User: The target is a bacterial RNA-binding S4 domain-containing protein: METIKLRETDEFIKLGQALKAAGLVESGVEAKEVIQDGMVTVNGEVDTRRGRKLYPGDTASFDGQEIKIEK

The starting design is a 93-residue minibinder: SLEAIRKMSKPEAKRLLSELRKQLRALRKIIKADPNNEAAIEQFLSIEEEYDVAIYVLARYHGGENAPEYFYEDPGYMSPVDRTLAEYVRRNQ

Predicted complex (target, then binder):
Amino acid sequence: METIKLRETDEFIKLGQALKAAGLVESGVEAKEVIQDGMVTVNGEVDTRRGRKLYPGDTASFDGQEIKIEK
Amino acid sequence: SLEAIRKMSKPEAKRLLSELRKQLRALRKIIKADPNNEAAIEQFLSIEEEYDVAIYVLARYHGGENAPEYFYEDPGYMSPVDRTLAEYVRRNQ
């Protein structure tokens, strides 16, 4: 489980940005590819939008790794 | 070889990318635990060369669209390993 703590000024982090920030992908092209291929779930459901907003309490999963968003 | 990677089909590049991602992820854990492990850092940078070519191959199937606003380096979300790697590269130019 990787945790991303949002900056006080951020209400959310986008899904593609979160994957990169957590080190689950190494580039934006990779994030786009795996998200659009349906390999990523948000709160247990597949989400193909790399711009999906993740708020505190949301979880994303990819390749057996989880990310939790916290404030 | 980097030239062999440049000639890959999309499925071949995706398979290689998956394998390189696993290797880079493992090296990130090593570097996080020991930021002075220069051998692990050098290995990471070497594998990243192949990764970058595989990504280029994959990107041409996306019509060349890279959206930097989604994936640029944001200092507030830059991992400690990314900082370690950037410092190493700067120091060893």

Where do they meet?

Advisor: Structures and binding outcomes here are all computed, with no experiment behind them. Binder helices 2 and 3 face an acidic surface formed by target Glu26, Glu30, Glu33, Asp37 and Asp63, with Val29 alongside. A binder loop reaches a second patch around target Ile4, Arg7 and Ile13.

User: True or false: the binder mutations H62M/G64L would boost affinity.

Advisor: True, predicted affinity goes up, and this becomes the parent sequence, the one later mutations build on. In helix 3, Met62 trades histidine's hydrogen bond to target Glu33 for packing against Lys32 and Glu33. In the adjoining loop, Leu64 reaches target Val29 and Lys32, where glycine has no lasting contact. Binder Tyr70 also gains a backbone hydrogen bond to target Gly28. Added packing probably helps, though neither mutation can be credited alone.

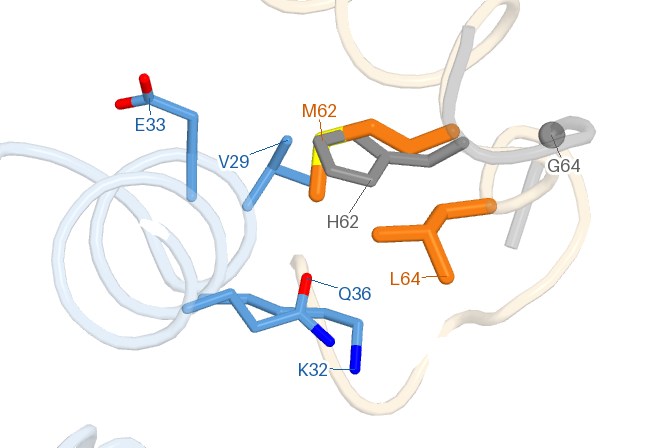
H62M/G64L, with old side chains gray, new ones orange, and target Val29, Lys32, Glu33 and Gln36 blue. The close-ups each come from a single predicted structure, whose polar contacts are dashed; some don't hold up in repeat predictions, and the text doesn't count them.

User: Label K14H/E69V as gain, loss or neutral for binding.

Advisor: A large predicted loss. Lys14 in helix 2 forms salt bridges with target Glu33 and Asp37, whereas histidine only hydrogen-bonds to Glu33. Loop position 69 grazes the target either way, but binder Tyr70 loses its backbone bond to target Gly28. The missing charge is a plausible cause, although both mutations may contribute.

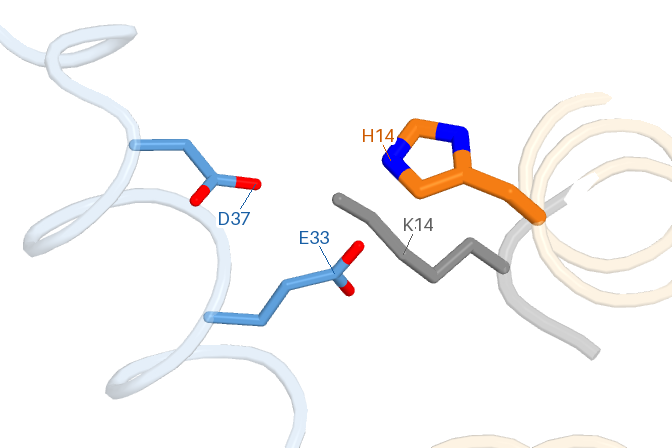
K14H beside target Glu33 and Asp37.

User: Claim: K32R and the parent sequence bind about equally. True or false?

Advisor: True, about equally in the prediction, so the parent sequence stays. The binder's Lys32, in helix 2, only brushes target Glu2. Arginine makes a salt bridge there, with no evident benefit.

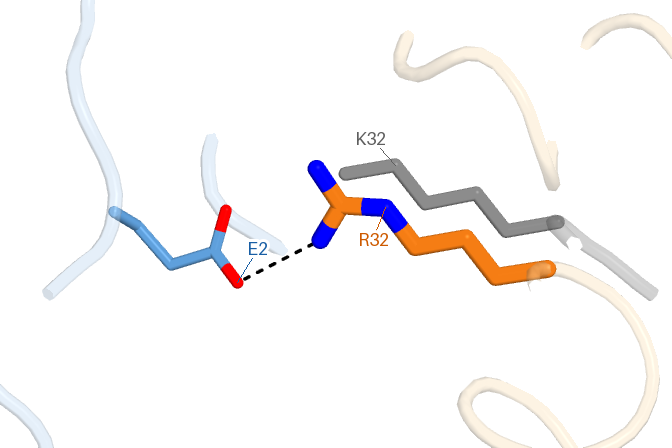
K32R beside target Glu2.

User: Would R28P raise affinity?

Advisor: No, predicted affinity falls sharply. Arg28 in helix 2 pairs with target Glu26, and the proline variant cannot be placed reliably on the target. Proline removes the positive charge and may also distort the helix.

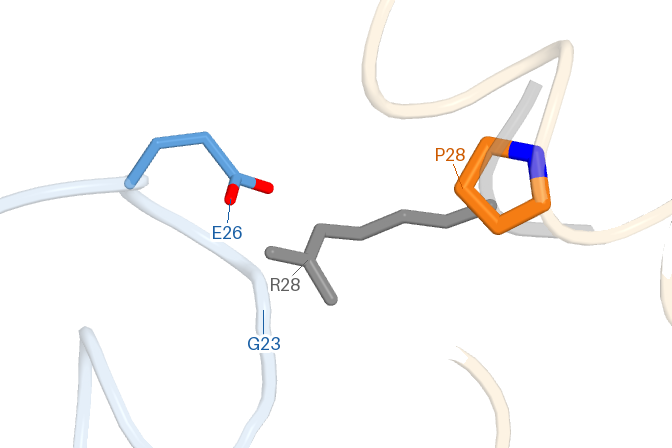
R28P with target Gly23 and Glu26.

User: Is K22H a gain, a loss or neutral?

Advisor: A predicted gain, and it is carried forward. Lys22 in helix 2 has no stable partner, while histidine hydrogen-bonds to and rests against target Asp63. Binder Arg21 gains a salt bridge to that aspartate and binder Arg25 meets target Gln65, suggesting that the ring helps organize this cluster.

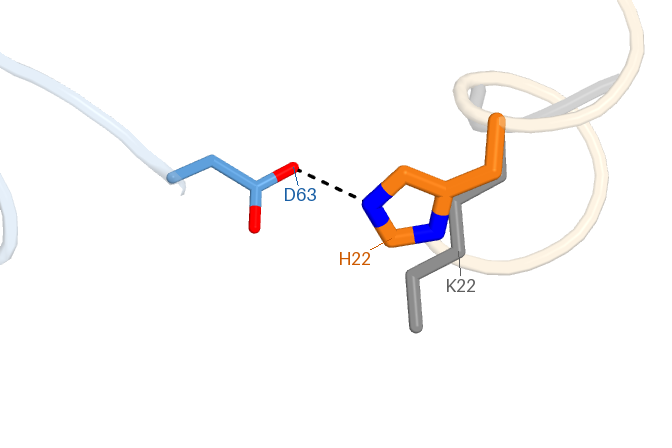
K22H beside target Asp63.

User: Claim: E69L binds about as well as the parent sequence.

Advisor: False; it is predicted to bind worse. The loop's Glu69 skims target Arg50, and leucine instead skims Ser27, Gly28 and Val29. Some contacts appear elsewhere, but binder Tyr70 loses its backbone bond and packing with target Gly28, and binder Leu58 leaves target Val29. The loop may sit less favorably.

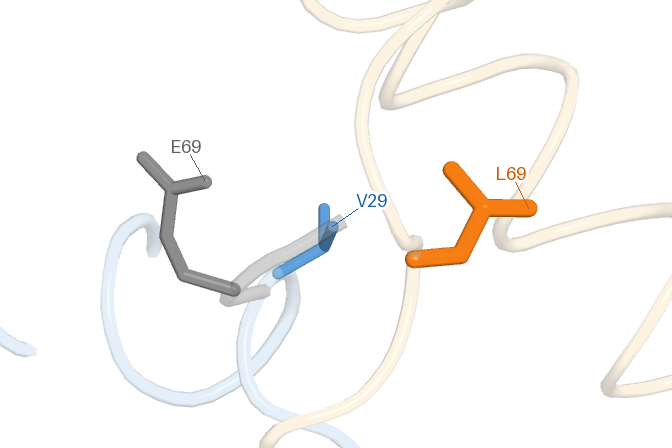
E69L near target Val29, with the old binder laid onto the new pose.

User: True or false: Y77V would improve affinity.

Advisor: False; modelled affinity goes down. The loop's Tyr77 lies against target Ile4, Arg7, Ile13 and Ala21, hydrogen-bonding to Asp10 and the Arg7 backbone. Valine keeps only the Ala21 contact, presumably because it lacks both the ring's reach and the hydroxyl.

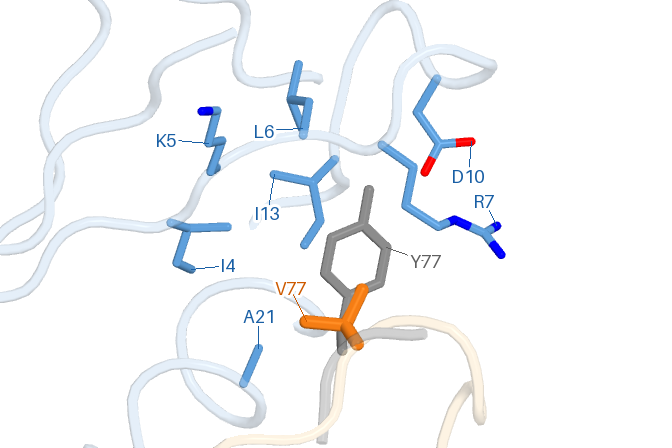
Y77V among target Ile4, Arg7, Asp10, Ile13 and Ala21.

User: Gain, loss or neutral for L17I?

Advisor: A computed gain, which joins the parent sequence. Leu17 in helix 2 hardly reaches target Glu30, whereas isoleucine packs against it, perhaps because its earlier branch point fits better. Binder Arg25 also gains a hydrogen bond to target Gln65.

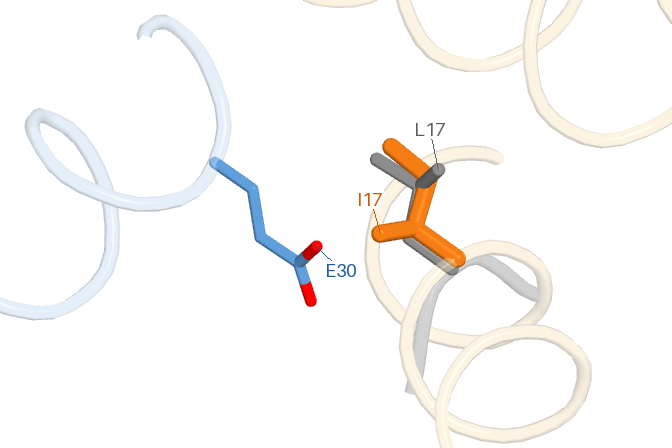
L17I beside target Glu30.

User: Claim: M62E/Y70F leaves binding about the same.

Advisor: True, as modelled, and neither is kept. Glu62 replaces methionine's packing with a salt bridge to target Lys32, but sits near the like-charged Glu33, so the effects may cancel. In the loop, Phe70 loses tyrosine's hydrogen bond to target Lys32 while preserving its packing and its backbone bonds to target Gly28 and Val29.

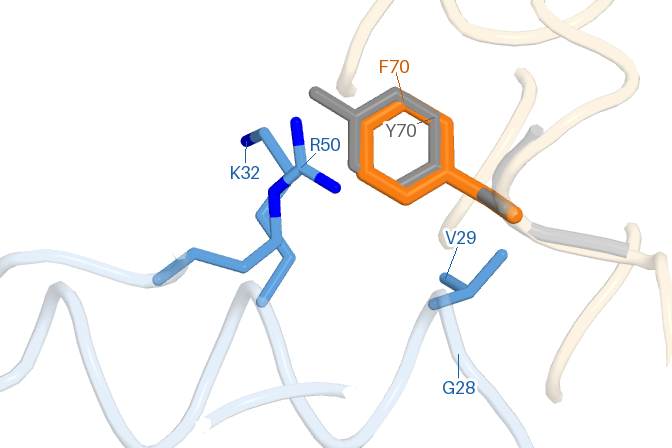
Y70F with target Gly28, Val29, Lys32 and Arg50.

User: Would R21M strengthen binding?

Advisor: No, expected affinity drops greatly. From helix 2, Arg21 bridges target Glu30 and Asp63 and leans on Phe62. Methionine packs against target Val25, Glu26 and Glu30 but forms no salt bridges, and binder His22 and Arg25 lose contacts too. Packing seems a poor substitute for that charged network.

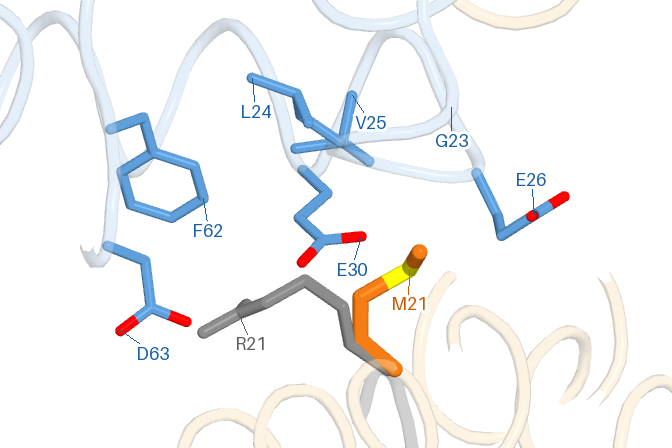
R21M with target Val25, Glu26, Glu30, Phe62 and Asp63.

User: How would you label R28E: gain, loss or neutral?

Advisor: A large predicted loss. No dependable bound arrangement emerges once glutamate replaces the arginine that pairs with target Glu26. Repulsion is plausible, and since proline also fares badly, losing the salt bridge is the likely common cause.

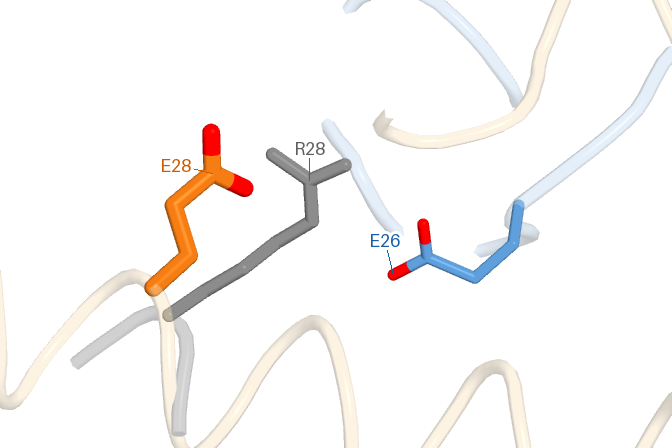
R28E near target Glu26, with the variant laid onto the earlier design's pose.

User: Claim: E48K and the parent sequence bind about equally.

Advisor: False; the variant is predicted to bind better and becomes the parent sequence. Glu48 in helix 3 has no persistent contact, and lysine only grazes target Glu26, while binder Arg25 and Tyr51 each lose a hydrogen bond. Direct contacts do not explain the gain, but a positive charge may better suit this acidic surface.

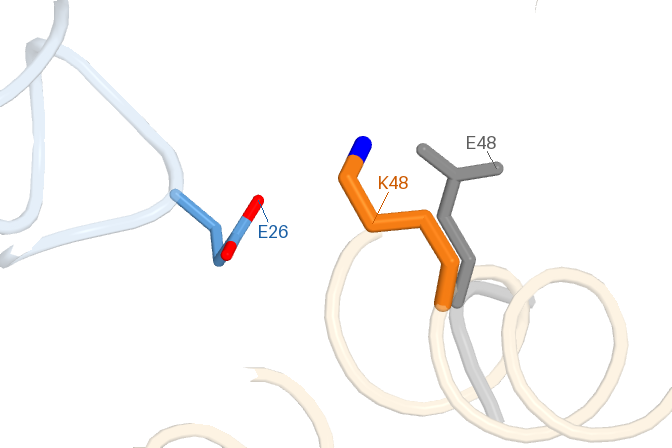
E48K beside target Glu26.

User: True or false: E50R would boost affinity.

Advisor: False; predicted affinity stays level, and the mutation is not kept. Neither side chain at binder position 50, in helix 3, engages the target, so added positive charge apparently does not help everywhere.

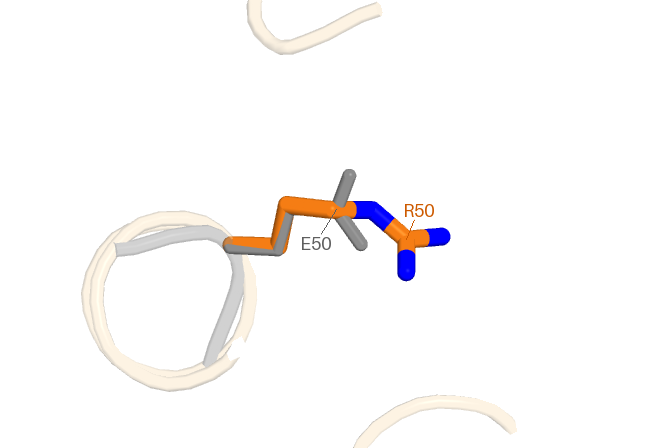
E50R, with no target residue close enough to draw.

User: Label D52N as gain, loss or neutral.

Advisor: Neutral in the prediction, leaving the parent sequence unchanged. Neither aspartate nor asparagine holds a target contact from this helix 3 position. Binder Lys48 gains a salt bridge to target Glu26 and binder Arg21 loses packing with target Glu30, among shifts that bring no net advantage.

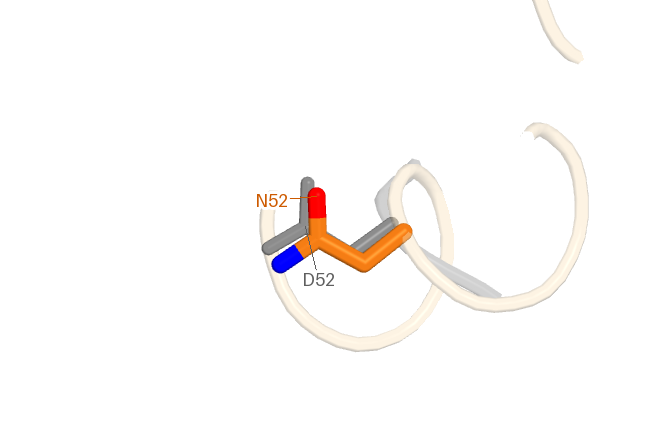
D52N, with no target residue near enough to show.

User: Claim: Y77K matches the parent sequence in binding.

Advisor: False; computed binding is worse. Lysine still touches target Ile13 and Ala21, but gives up tyrosine's hydrogen bonds and brings a positive charge near target Arg7. As in the valine round, the patch appears to prefer a broad ring with a polar tip.

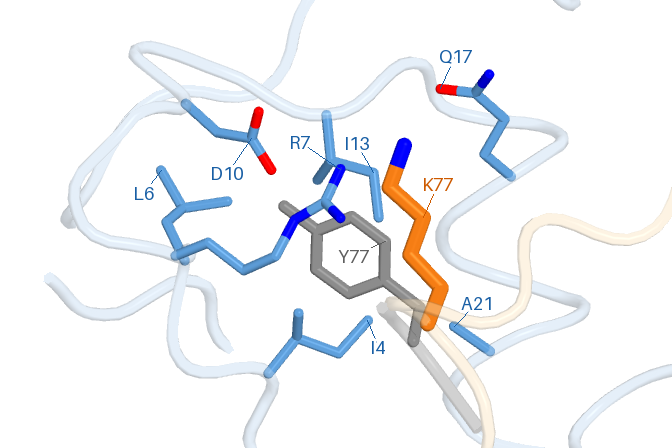
Y77K among target Arg7, Asp10, Ile13 and Ala21.

User: Would Y51R increase affinity?

Advisor: No, predicted affinity falls steeply. Tyr51 in helix 3 lies across target Glu26, Ser27 and Glu30, hydrogen-bonding to the backbone of the first two and to Glu30. Arginine holds only Glu26, and binder Arg21 and His22 lose contacts with target Asp63. Shape seems to matter more here than complementary charge.

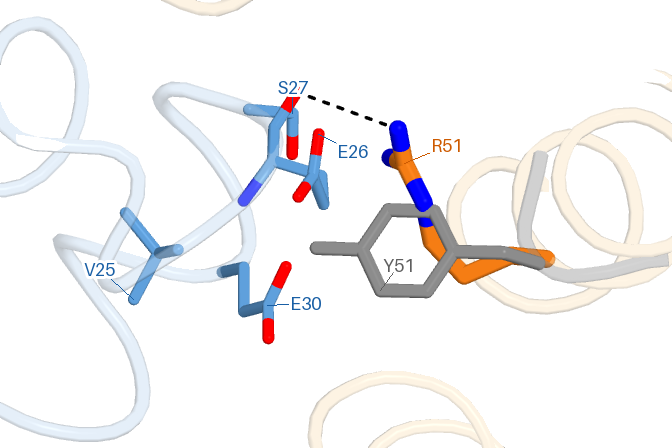
Y51R with target Val25, Glu26, Ser27 and Glu30.

User: Is R21K/L64E a gain, a loss or neutral?

Advisor: A large modelled loss. Lys21 scarcely reaches target Glu30, giving up arginine's salt bridges and packing. Glu64 swaps leucine's packing against target Lys32 for a salt bridge, and binder Lys14 loses its hold on target Glu33 and Asp37. The methionine round makes losing Arg21 a likely contributor, but this pair does not separate the two effects.

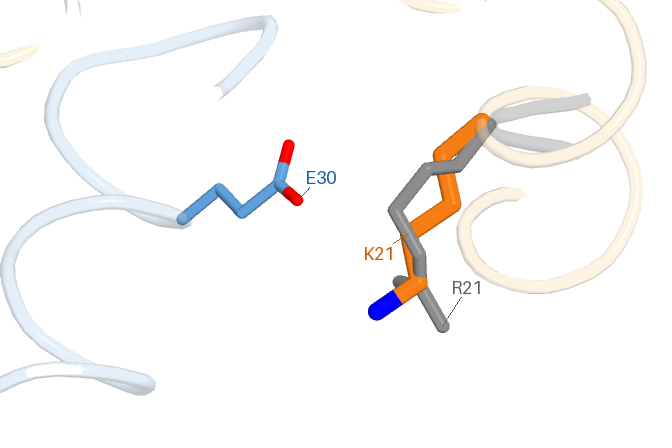
R21K near target Glu30, with the old binder laid onto the new pose.

User: Claim: K10R/S18A binds about as well as the parent sequence.

Advisor: True, the predictions are about equal, so neither is adopted. In helix 2, Arg10 adds a salt bridge to target Glu33 that lysine lacks, while position 18 has no steady contact either way. The bridge may add little because binder Lys14 already pairs with that glutamate.

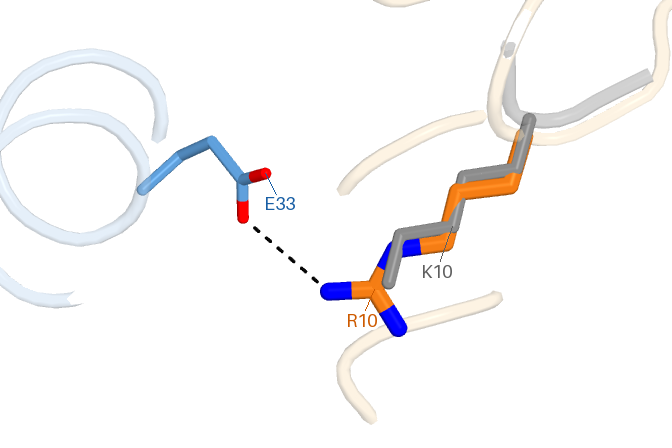
K10R beside target Glu33.

User: Which design ranks best overall?

Advisor: The one carrying L17I/K22H/E48K/H62M/G64L, which has a confidently modelled interface and is predicted to bind far better than the start: SLEAIRKMSKPEAKRLISELRHQLRALRKIIKADPNNEAAIEQFLSIKEEYDVAIYVLARYMGLENAPEYFYEDPGYMSPVDRTLAEYVRRNQ

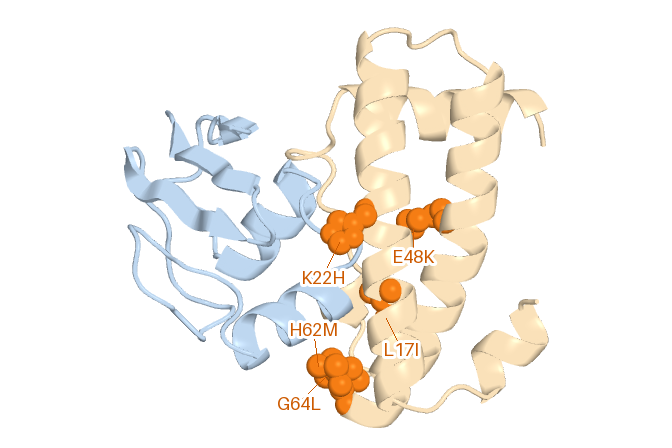
The final complex, with the target pale blue, the binder pale orange and side chains that differ from the start as orange spheres.

User: What does this target want from a binder?

Advisor: The predictions favor well-placed positive side chains along binder helix 2: Arg21 between target Glu30 and Asp63, Arg28 against target Glu26, and probably Lys14 at target Glu33 and Asp37. Binder His22 and Arg25 complete the cluster around target Asp63, with binder Ile17 adding packing and Lys48 a compatible charge nearby.

They also favor tyrosine at binder positions 51 and 77, where it combines broad packing with hydrogen bonds. The nonpolar binder pair Met62 and Leu64 suits the surface around target Lys32, while an aromatic residue at binder position 70 packs beside target Gly28 and Val29 and bonds to them through its backbone.

The predictions argue against replacing binder Arg21, Arg28, Tyr51 or Tyr77, and against leucine at loop position 69. Extra salt bridges from binder positions 10 and 32 bring no expected benefit, so preserving the central charges and aromatic fit comes first.